The target is a response regulator receiver domain-containing protein from Chitinophagaceae. The site considered here is a mostly helical surface that mixes acidic and hydrophobic side chains, and the binder is a nanobody of 120 residues.

Target sequence: MPLPQPTKILYVDDDMDDRYFMSLSITETGTNADLVCASNGADAIEYLNSINTSDLPALIILDLNMPKWDGTETLHYLKKQPHLADIPVVILTTSNSNADREKCALLGASSYYTKPYRFDEYKQIINSFGSILAHS

Starting nanobody: QVQLVESGGGLVQAGGSLRLSCAASGFTIGLGMMGWYRQAPGKQRELVAAITPGGRALYADFVEGRFTISRGNAKNTVYLQMNSLSVEDTAVYYCATYLFRGPGIAKRYWGQGTQVTVSS

A model of the two together, with the target as the first chain:
């Protein structure tokens, strides 16, 4: 019996420490996922356009505060591309403002989380994606 | 290529202290996340502490302020200062790193381990 294929997750965040924390969280929760990181929206889009539809991620996790293209510009672009629009996008960012939450919801984000301070909370956020990762 | 060599383990009395060192070669430690793990006989390997390139430290709950992770960039070495040791800290301690070797993927590399034995 073959092992289940890992689910692919794309994490877009310009902060190297946060990208390492996400990598650690995936490893330490035992989540059956391959994590691909991009440091900005432009690089994330270039990556997505370079792969076959069958290799698209099951989930995109997106920070809002990035140079060049901020996260809301990236979210807007992703949801306007027919081949990418169906991929769930989850916001993970330092902002807890209602304005940012409402804007991201209007632009098509599936969920919005504020970046936690503690590793246990990071693990809880990863585990909350379980239904998306299990059905992909 | 990437090589991690732990040292500083040994036999110590309960309540005592040890300082573990992990010398890295084949990469610059300031470019990756460094960590310490431990494995007691018959148990799963568990995270003890990690330090990011930006210097942010993360500790397992069981550490309870007793251990400190740090790095010496000039010596390309990461350290674990362990204080107030108890017999429950007896384990092989492993240095580990996560490195982005290309776009979007961090890989984990392990050292050989150093034994820490705490006697009562």
């Amino acid at each position: 019996m073959p092992l289940p294929q890992p689910t692919k997750i794309l994490y877009v965040d310009d902060d190297m420490d946060d990208r390492y924390f996400m990598s650690l969280s995936i490893t330490e929760t035992g989540t059956n996922a391959d994590l691909v990181c991009a440091s900005n929206g432009a690089d994330a889009i270039e990556y997505l356009n370079s792969i076959n539809t069958s290799d698209l991620p099951a989930l995109i996790i997106l920070d809002l505060n990035m140079p060049k293209w901020d996260g809301t510009e990236t979210l807007h672009y992703l949801k306007k591309q027919p081949h990418l629009a169906d991929i769930p996008v989850v916001i993970l960012t330092t902002s807890n403002s209602n304005a940012d939450r409402e804007k991201c919801a209007l632009l098509g984000a599936s969920s919005y989380y504020t970046k936690p301070y503690r590793f246990d909370e990071y693990k809880q956020i990863i585990n909350s994606f379980g239904s998306i990762l299990a059905h992909s | 290529q990437v090589q991690l060599v732990e040292s500083g383990g040994g036999l110590v009395q309960a309540g005592g202290s040890l300082r573990l060192s992990c010398a890295a070669s084949g990469f610059t430690i300031g470019l990756g996340m460094m960590g310490w793990y431990r494995q007691a006989p018959g148990k799963q390997r568990e995270l003890v502490a990690a330090i990011t390139p930006g210097g942010r430290a993360l500790y397992a709950d069981f550490v309870e302020g007793r251990f400190t992770i740090s790095r010496g960039n000039a010596k390309n070495t990461v350290y674990l200062q362990m204080n107030s040791l108890s017999v429950e800290d007896t384990a092989v301690y492993y240095c580990a790193t996560y490195l982005f070797r290309g776009p979007g993927i961090a890989k984990r590399y392990w050292g050989q381990g150093t034994q820490v034995t705490v006697s009562s």

Residues are numbered sequentially along each chain, not by an antibody scheme. At the outset, the nanobody's CDR loops cover target Tyr20, Phe21 and Leu24, with polar contacts to target Asp17 and Asp18 on one side and Glu28 on the other. All structures and effects on binding described here come from computation, not measurement. Each design is built on, and compared with, the best one so far, called the reference.

The pair p.Gly104Tyr/p.Arg108Tyr in CDR3 yields a binder predicted to grip the target less firmly than the starting reference. Binder Tyr104 lies against target Val36 and Tyr47 and forms a backbone hydrogen bond with Cys37, where glycine made only faint contact. Binder Tyr108 rests on target Thr27 but gives up arginine's salt bridge to Glu28. The lost charge pair may outweigh the added packing, though the two effects are not separated here.

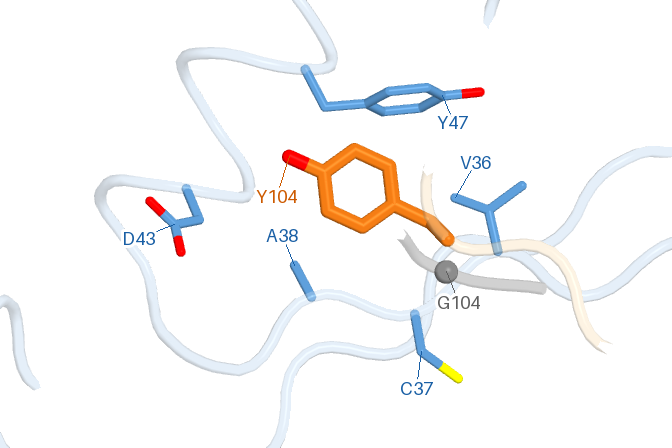
Close-up of p.Gly104Tyr, with the old side chain gray, the new one orange and target residues, including Val36, Cys37 and Tyr47, blue. Each close-up shows one of several predicted models, with close polar atoms joined by dashes; the text follows the consensus of the predictions, so the two can differ.

Benchmarked against the reference, the CDR2 variant p.Pro53Tyr/p.Arg56Leu ranks far lower for predicted binding. Binder Pro53 sits against target Tyr20 in the reference, while binder Arg56 lies along target Asp17 and Phe21 and pairs with Asp18. The variant cannot be placed reliably on the target, so its contacts are unknown. Removing a positive charge beside acidic residues and replacing a rigid proline are both plausible costs.

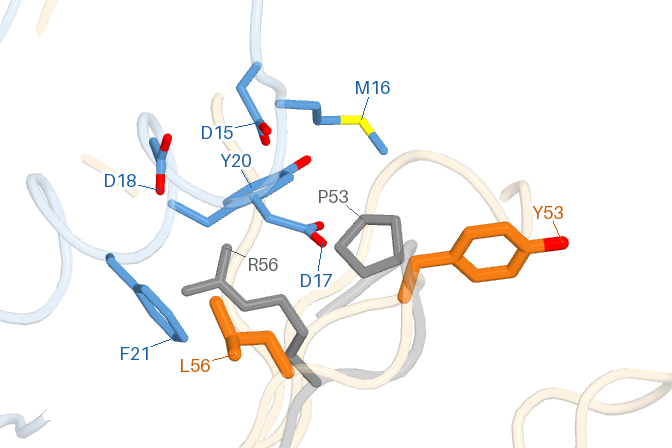
The substitutions p.Pro53Tyr/p.Arg56Leu, shown with target Asp17, Asp18, Tyr20 and Phe21.

The combination p.Met33Leu/p.Phe100Leu likely favors complex formation, according to the prediction, and becomes the reference. In CDR1, Leu33 covers target Tyr20 and Leu24 as methionine did. In CDR3, Leu100 keeps the packing and backbone hydrogen bond with target Tyr20 but drops phenylalanine's contacts with Arg19 and Cys37. Elsewhere, binder Arg56 gains a salt bridge to target Asp15. The compact leucines may let the nanobody settle better against the helix, but neither can be credited alone.

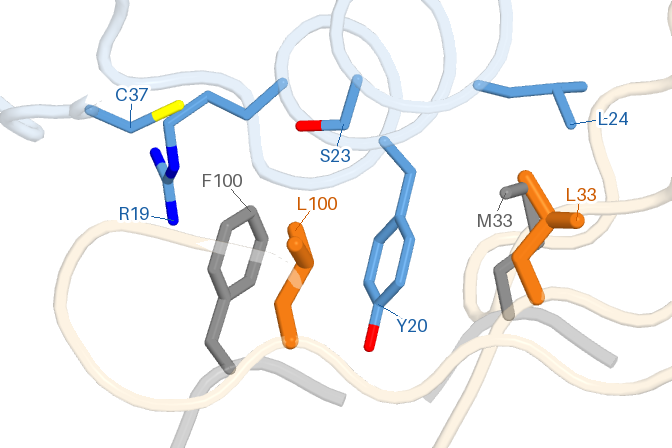
The substitutions p.Met33Leu/p.Phe100Leu, shown with target Arg19, Tyr20, Ser23, Leu24 and Cys37.

With p.Pro53His in CDR2, the binder is expected to hold the target less firmly than the new reference. Proline nestles against target Met16 and Tyr20, whereas histidine only grazes Asp17. The neighboring binder Gly54 also loses its backbone hydrogen bond to target Asp17, suggesting that proline both supplies a nonpolar surface and shapes the loop.

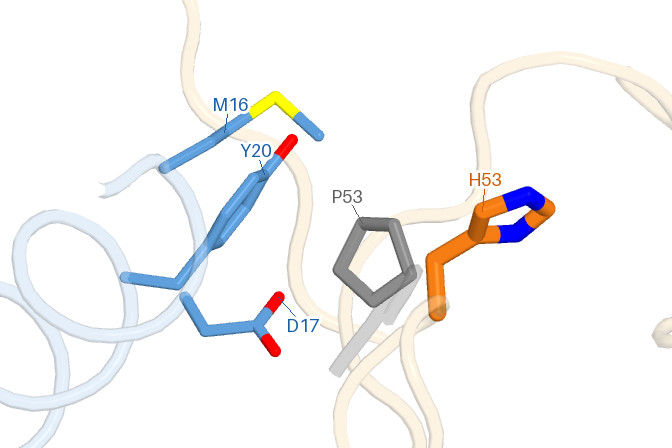
Binder p.Pro53His beside target Met16, Asp17 and Tyr20.

Set against the reference, p.Ala57Thr/p.Pro103Tyr ranks about equally for computed binding and is not kept. Position 57 in CDR2 only brushes target Phe21 with either side chain. In CDR3, Tyr103 leans on target Val36 and Tyr47, where proline hardly reached the surface. Extra contact in this region evidently need not bring a predicted gain.

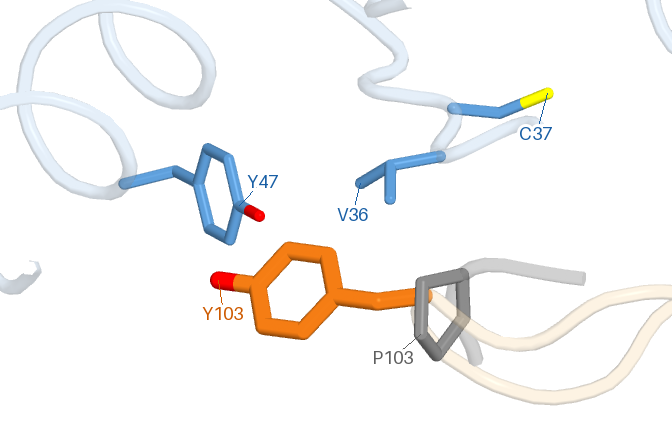
Binder p.Pro103Tyr beside target Val36, Cys37 and Tyr47.

The CDR3 substitution p.Arg108Ile is predicted to disfavor complex formation. Arginine's salt bridge to target Glu28 disappears, and the shorter, uncharged isoleucine makes just a glancing contact with target Thr27. Because this substitution comes alone, it points to the value of the charge pair more directly than the earlier design carrying Tyr108.

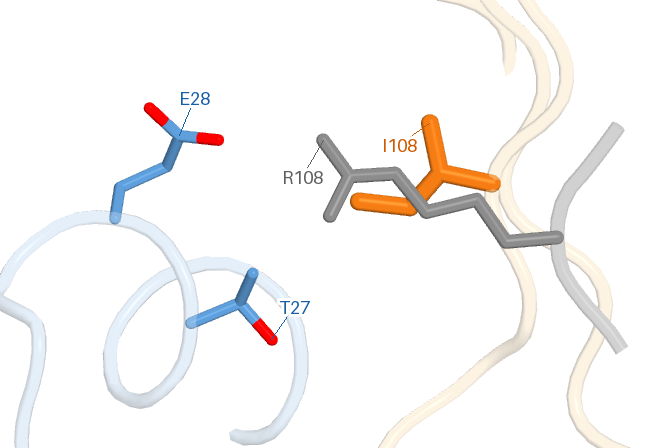
Close-up of p.Arg108Ile with target Thr27 and Glu28.

The CDR2 pair p.Arg56Lys/p.Ala57Thr yields a binder modelled to grip the target more firmly, and both substitutions enter the reference. Like arginine, Lys56 forms salt bridges with target Asp15 and Asp18 and lies against Asp17 and Phe21. Binder Thr57 remains at the fringe of target Phe21. These essentially unchanged contacts do not explain the gain. Thr57 also appeared in a neutral design, which hints at a role for lysine, but neither substitution is tested alone.

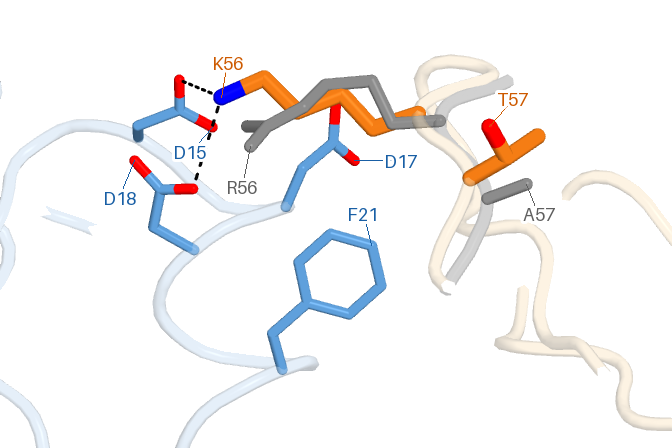
Close-up of p.Arg56Lys/p.Ala57Thr with target Asp15, Asp17, Asp18 and Phe21.

Compared with this reference, p.Leu58Ile in CDR2 ranks far lower for predicted binding. Leucine fits among target Phe21, Arg118, Phe119 and Tyr122, while isoleucine retains only the phenylalanines. CDR3 is affected too: binder Tyr98 loses its hydrogen bonds to target Ser23, and binder Gly104 its backbone bond to target Leu35, although binder Leu100 picks up target Arg19. Isoleucine branches closer to the backbone, and that difference in shape may shift how the whole nanobody sits.

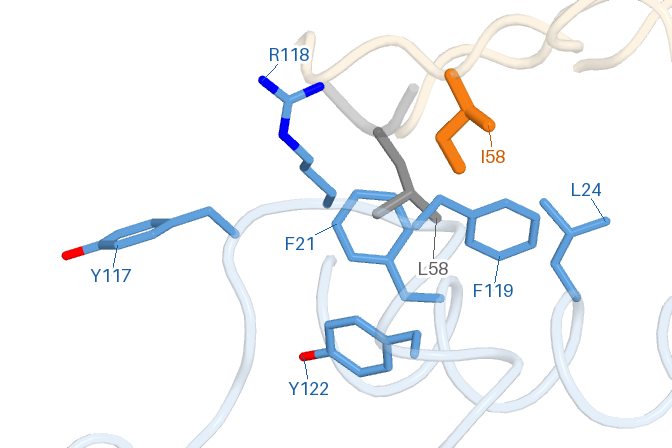
Binder p.Leu58Ile among target Phe21, Leu24, Arg118, Phe119 and Tyr122.

In the prediction, p.Leu58Ile/p.Tyr98Leu likely works against complex formation. In CDR3, Tyr98 spans target Tyr20, Ser23, Leu24 and Thr27, hydrogen bonding to Ser23 and Thr27. Leucine has no hydroxyl and keeps only the packing against Ser23 and Leu24. This time binder Ile58 preserves the target contacts of Leu58 and adds Tyr117. That may be why the setback is smaller than with Ile58 alone, and it shows that one substitution can be modelled differently depending on its companions.

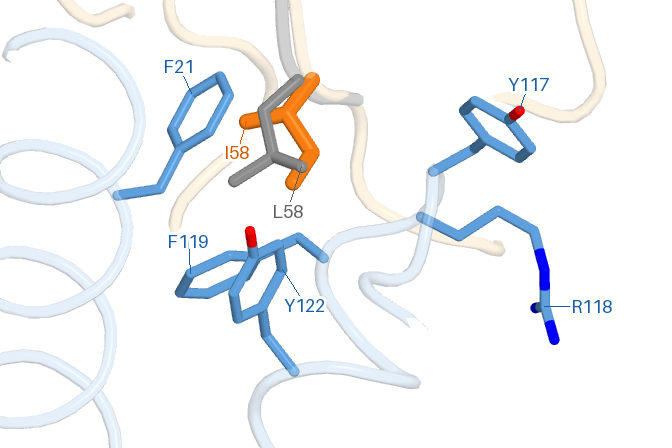
Binder p.Leu58Ile among target Phe21, Tyr117, Arg118, Phe119 and Tyr122.

On its own, p.Tyr98Val gives a binder with a weaker predicted grip than the reference. The short valine scarcely reaches target Tyr20, and tyrosine's packing along the helix and hydrogen bonds to target Ser23 and Thr27 are gone. Together with the leucine variant, this suggests that hydrophobicity is not enough at this CDR3 position, where reach and a polar tip both seem useful.

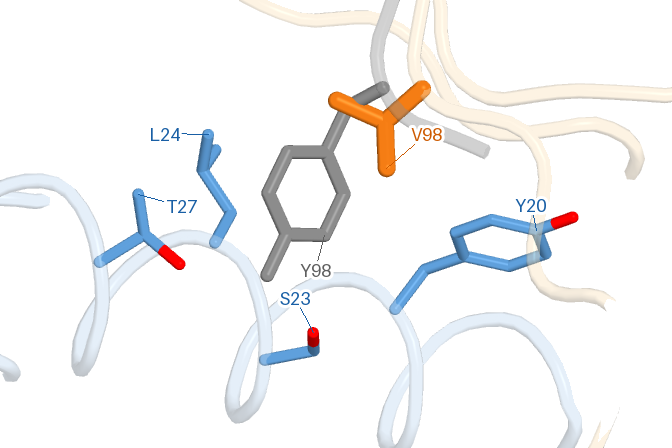
The substitution p.Tyr98Val, shown with target Tyr20, Ser23, Leu24 and Thr27.

Benchmarked against the reference, p.Leu58Gly ranks far lower for computed binding. Without a side chain, this CDR2 position only skims target Phe21 and Phe119. Binder Tyr59 loses its backbone hydrogen bond to target Phe119, and binder Asp61 loses its packing and backbone bond with target Asp120. New contacts from binder Leu47 to target Glu28 and binder Leu100 to target Arg19 do not compensate. Leu58 thus appears to anchor the adjoining stretch of the nanobody.

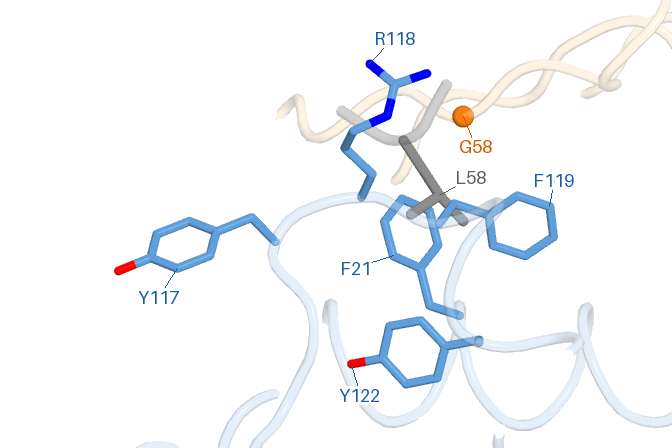
The substitution p.Leu58Gly, shown with target Phe21, Arg118, Phe119 and Tyr122.

The pair p.Gly54Leu/p.Arg108Ser is expected to disfavor complex formation strongly. In CDR2, Leu54 presses against target Met16 and Asp17 but lacks glycine's backbone hydrogen bond to Asp17. In CDR3, Ser108 makes no lasting contact in place of the salt bridge to target Glu28. Losing polar contacts at both ends of the helix could account for the size of the drop.

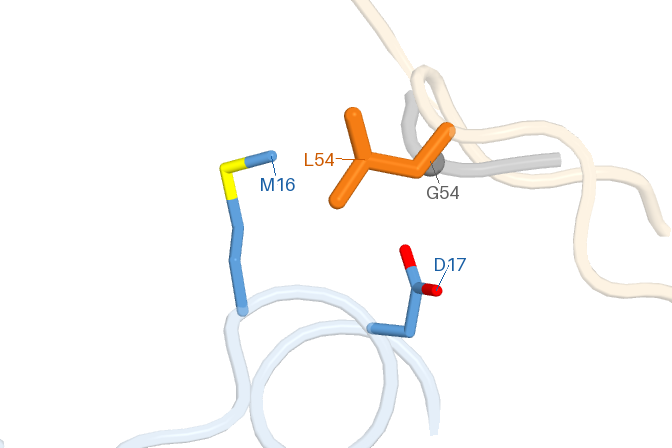
Close-up of p.Gly54Leu with target Met16 and Asp17.

The substitution p.Ile105Gly yields a binder predicted to grip about as firmly as the reference, which stays in place. Neither residue at this CDR3 position engages the target consistently, so removing the side chain probably takes little from the interface.

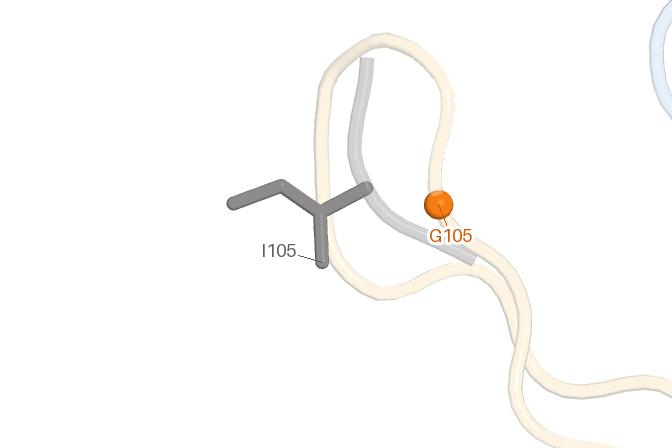
Close-up of p.Ile105Gly, with no target residue near enough to be drawn.

Relative to the reference, p.Thr52Gly in CDR2 ranks higher for predicted binding and is carried forward. Threonine hydrogen bonds to target Asp17 and rests against Asp17 and Phe21, whereas glycine hardly meets either. In exchange, binder Gly55 and Lys56 gain backbone hydrogen bonds to target Asp17, and binder Leu100 gains contact with target Ser23. Glycine may give the loop the room and flexibility to close around the aspartate, so a lost side-chain bond can be repaid by the neighboring backbone.

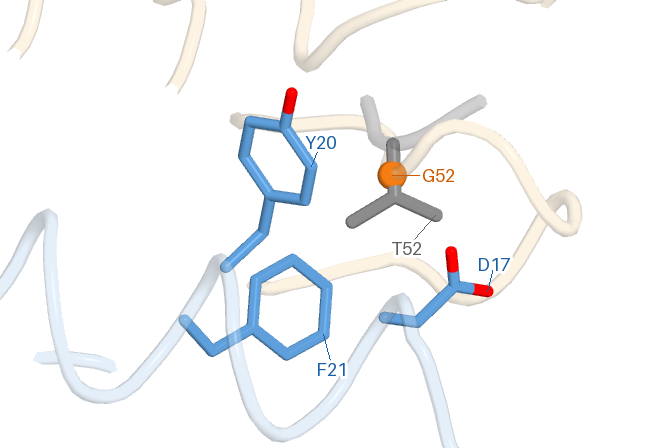
Binder p.Thr52Gly beside target Asp17, Tyr20 and Phe21.

As modelled, p.Gly54Arg likely leaves complex formation about unchanged, and it is not adopted. Arginine adds packing against target Met16 and Asp17 while preserving the backbone hydrogen bond to Asp17, but forms no salt bridge. This CDR2 position can therefore accept a large side chain, at least with binder Gly52 present. The backbone bond, absent in the Leu54 design, may matter more than size.

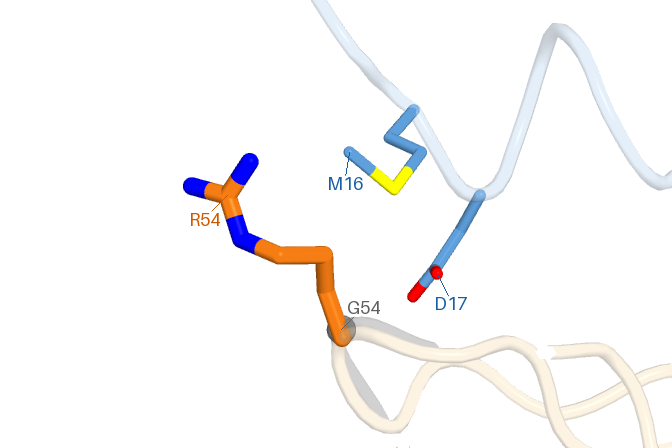
Binder p.Gly54Arg beside target Met16 and Asp17.

With p.Leu58Tyr/p.Leu100Glu, the binder is predicted to hold the target far less firmly than the reference. In CDR2, Tyr58 hydrogen bonds to target Asp18 and contacts Phe21, Tyr117 and Tyr122, but lets go of Arg118 and Phe119. In CDR3, Glu100 still meets target Tyr20 but loses the backbone bond to it and the contact with Ser23. Binder Tyr98 also loses a hydrogen bond to target Ser23 and its packing against Thr27. An oversized ring and a charge in a largely nonpolar spot may both contribute.

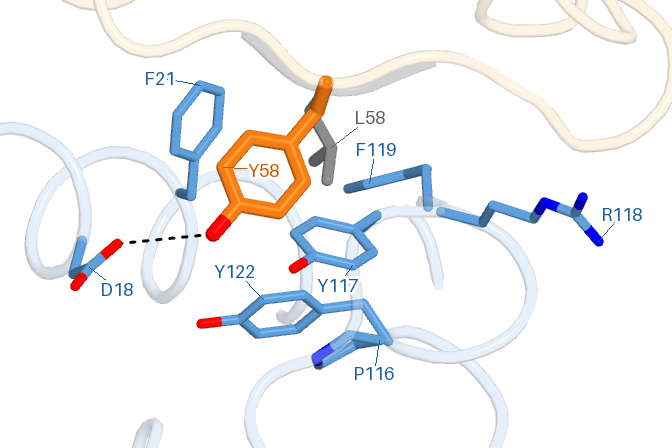
The substitution p.Leu58Tyr, shown with target Asp18, Phe21, Tyr117, Phe119 and Tyr122.

The best design overall carries p.Met33Leu/p.Thr52Gly/p.Arg56Lys/p.Ala57Thr/p.Phe100Leu. It ranks far above the starting nanobody for predicted binding, and its interface is modelled with confidence.

Final nanobody: QVQLVESGGGLVQAGGSLRLSCAASGFTIGLGLMGWYRQAPGKQRELVAAIGPGGKTLYADFVEGRFTISRGNAKNTVYLQMNSLSVEDTAVYYCATYLLRGPGIAKRYWGQGTQVTVSS

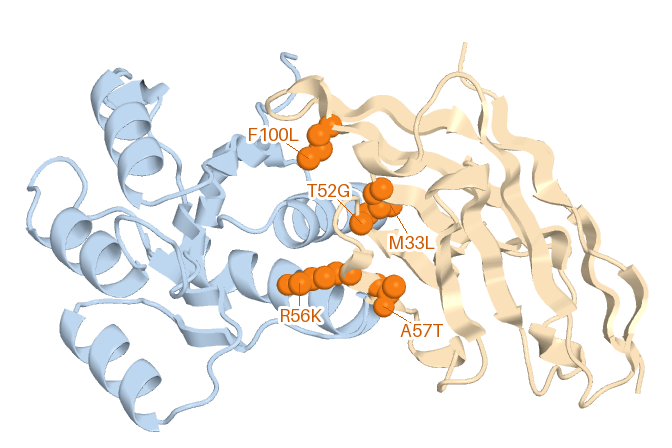
The whole final complex, with the target pale blue, the binder pale orange and side chains that differ from the start as orange spheres.

Against this target, the predictions favor a closely fitted hydrophobic center flanked by polar contacts. Binder position 58 prefers leucine, seated among target Phe21, Arg118, Phe119 and Tyr122, and every design with isoleucine, glycine or tyrosine there fares worse. Binder position 98 prefers tyrosine to smaller aliphatic residues, probably because it both covers the helix and hydrogen bonds to target Ser23 and Thr27. Leucines at binder positions 33 and 100, introduced together, suit the surface around target Tyr20.

On the acidic flanks, the predictions favor positive charge: binder Lys56 facing target Asp15 and Asp18, and binder Arg108 facing target Glu28. CDR2 does best with Gly52 and Pro53, and with the backbone of positions 54 to 56 bonded to target Asp17. Substitutions that remove these charges, break those backbone bonds or reshape position 58 are the ones to avoid. Designs that add aromatic bulk at binder positions 103 or 104, or trim position 105, show no predicted benefit.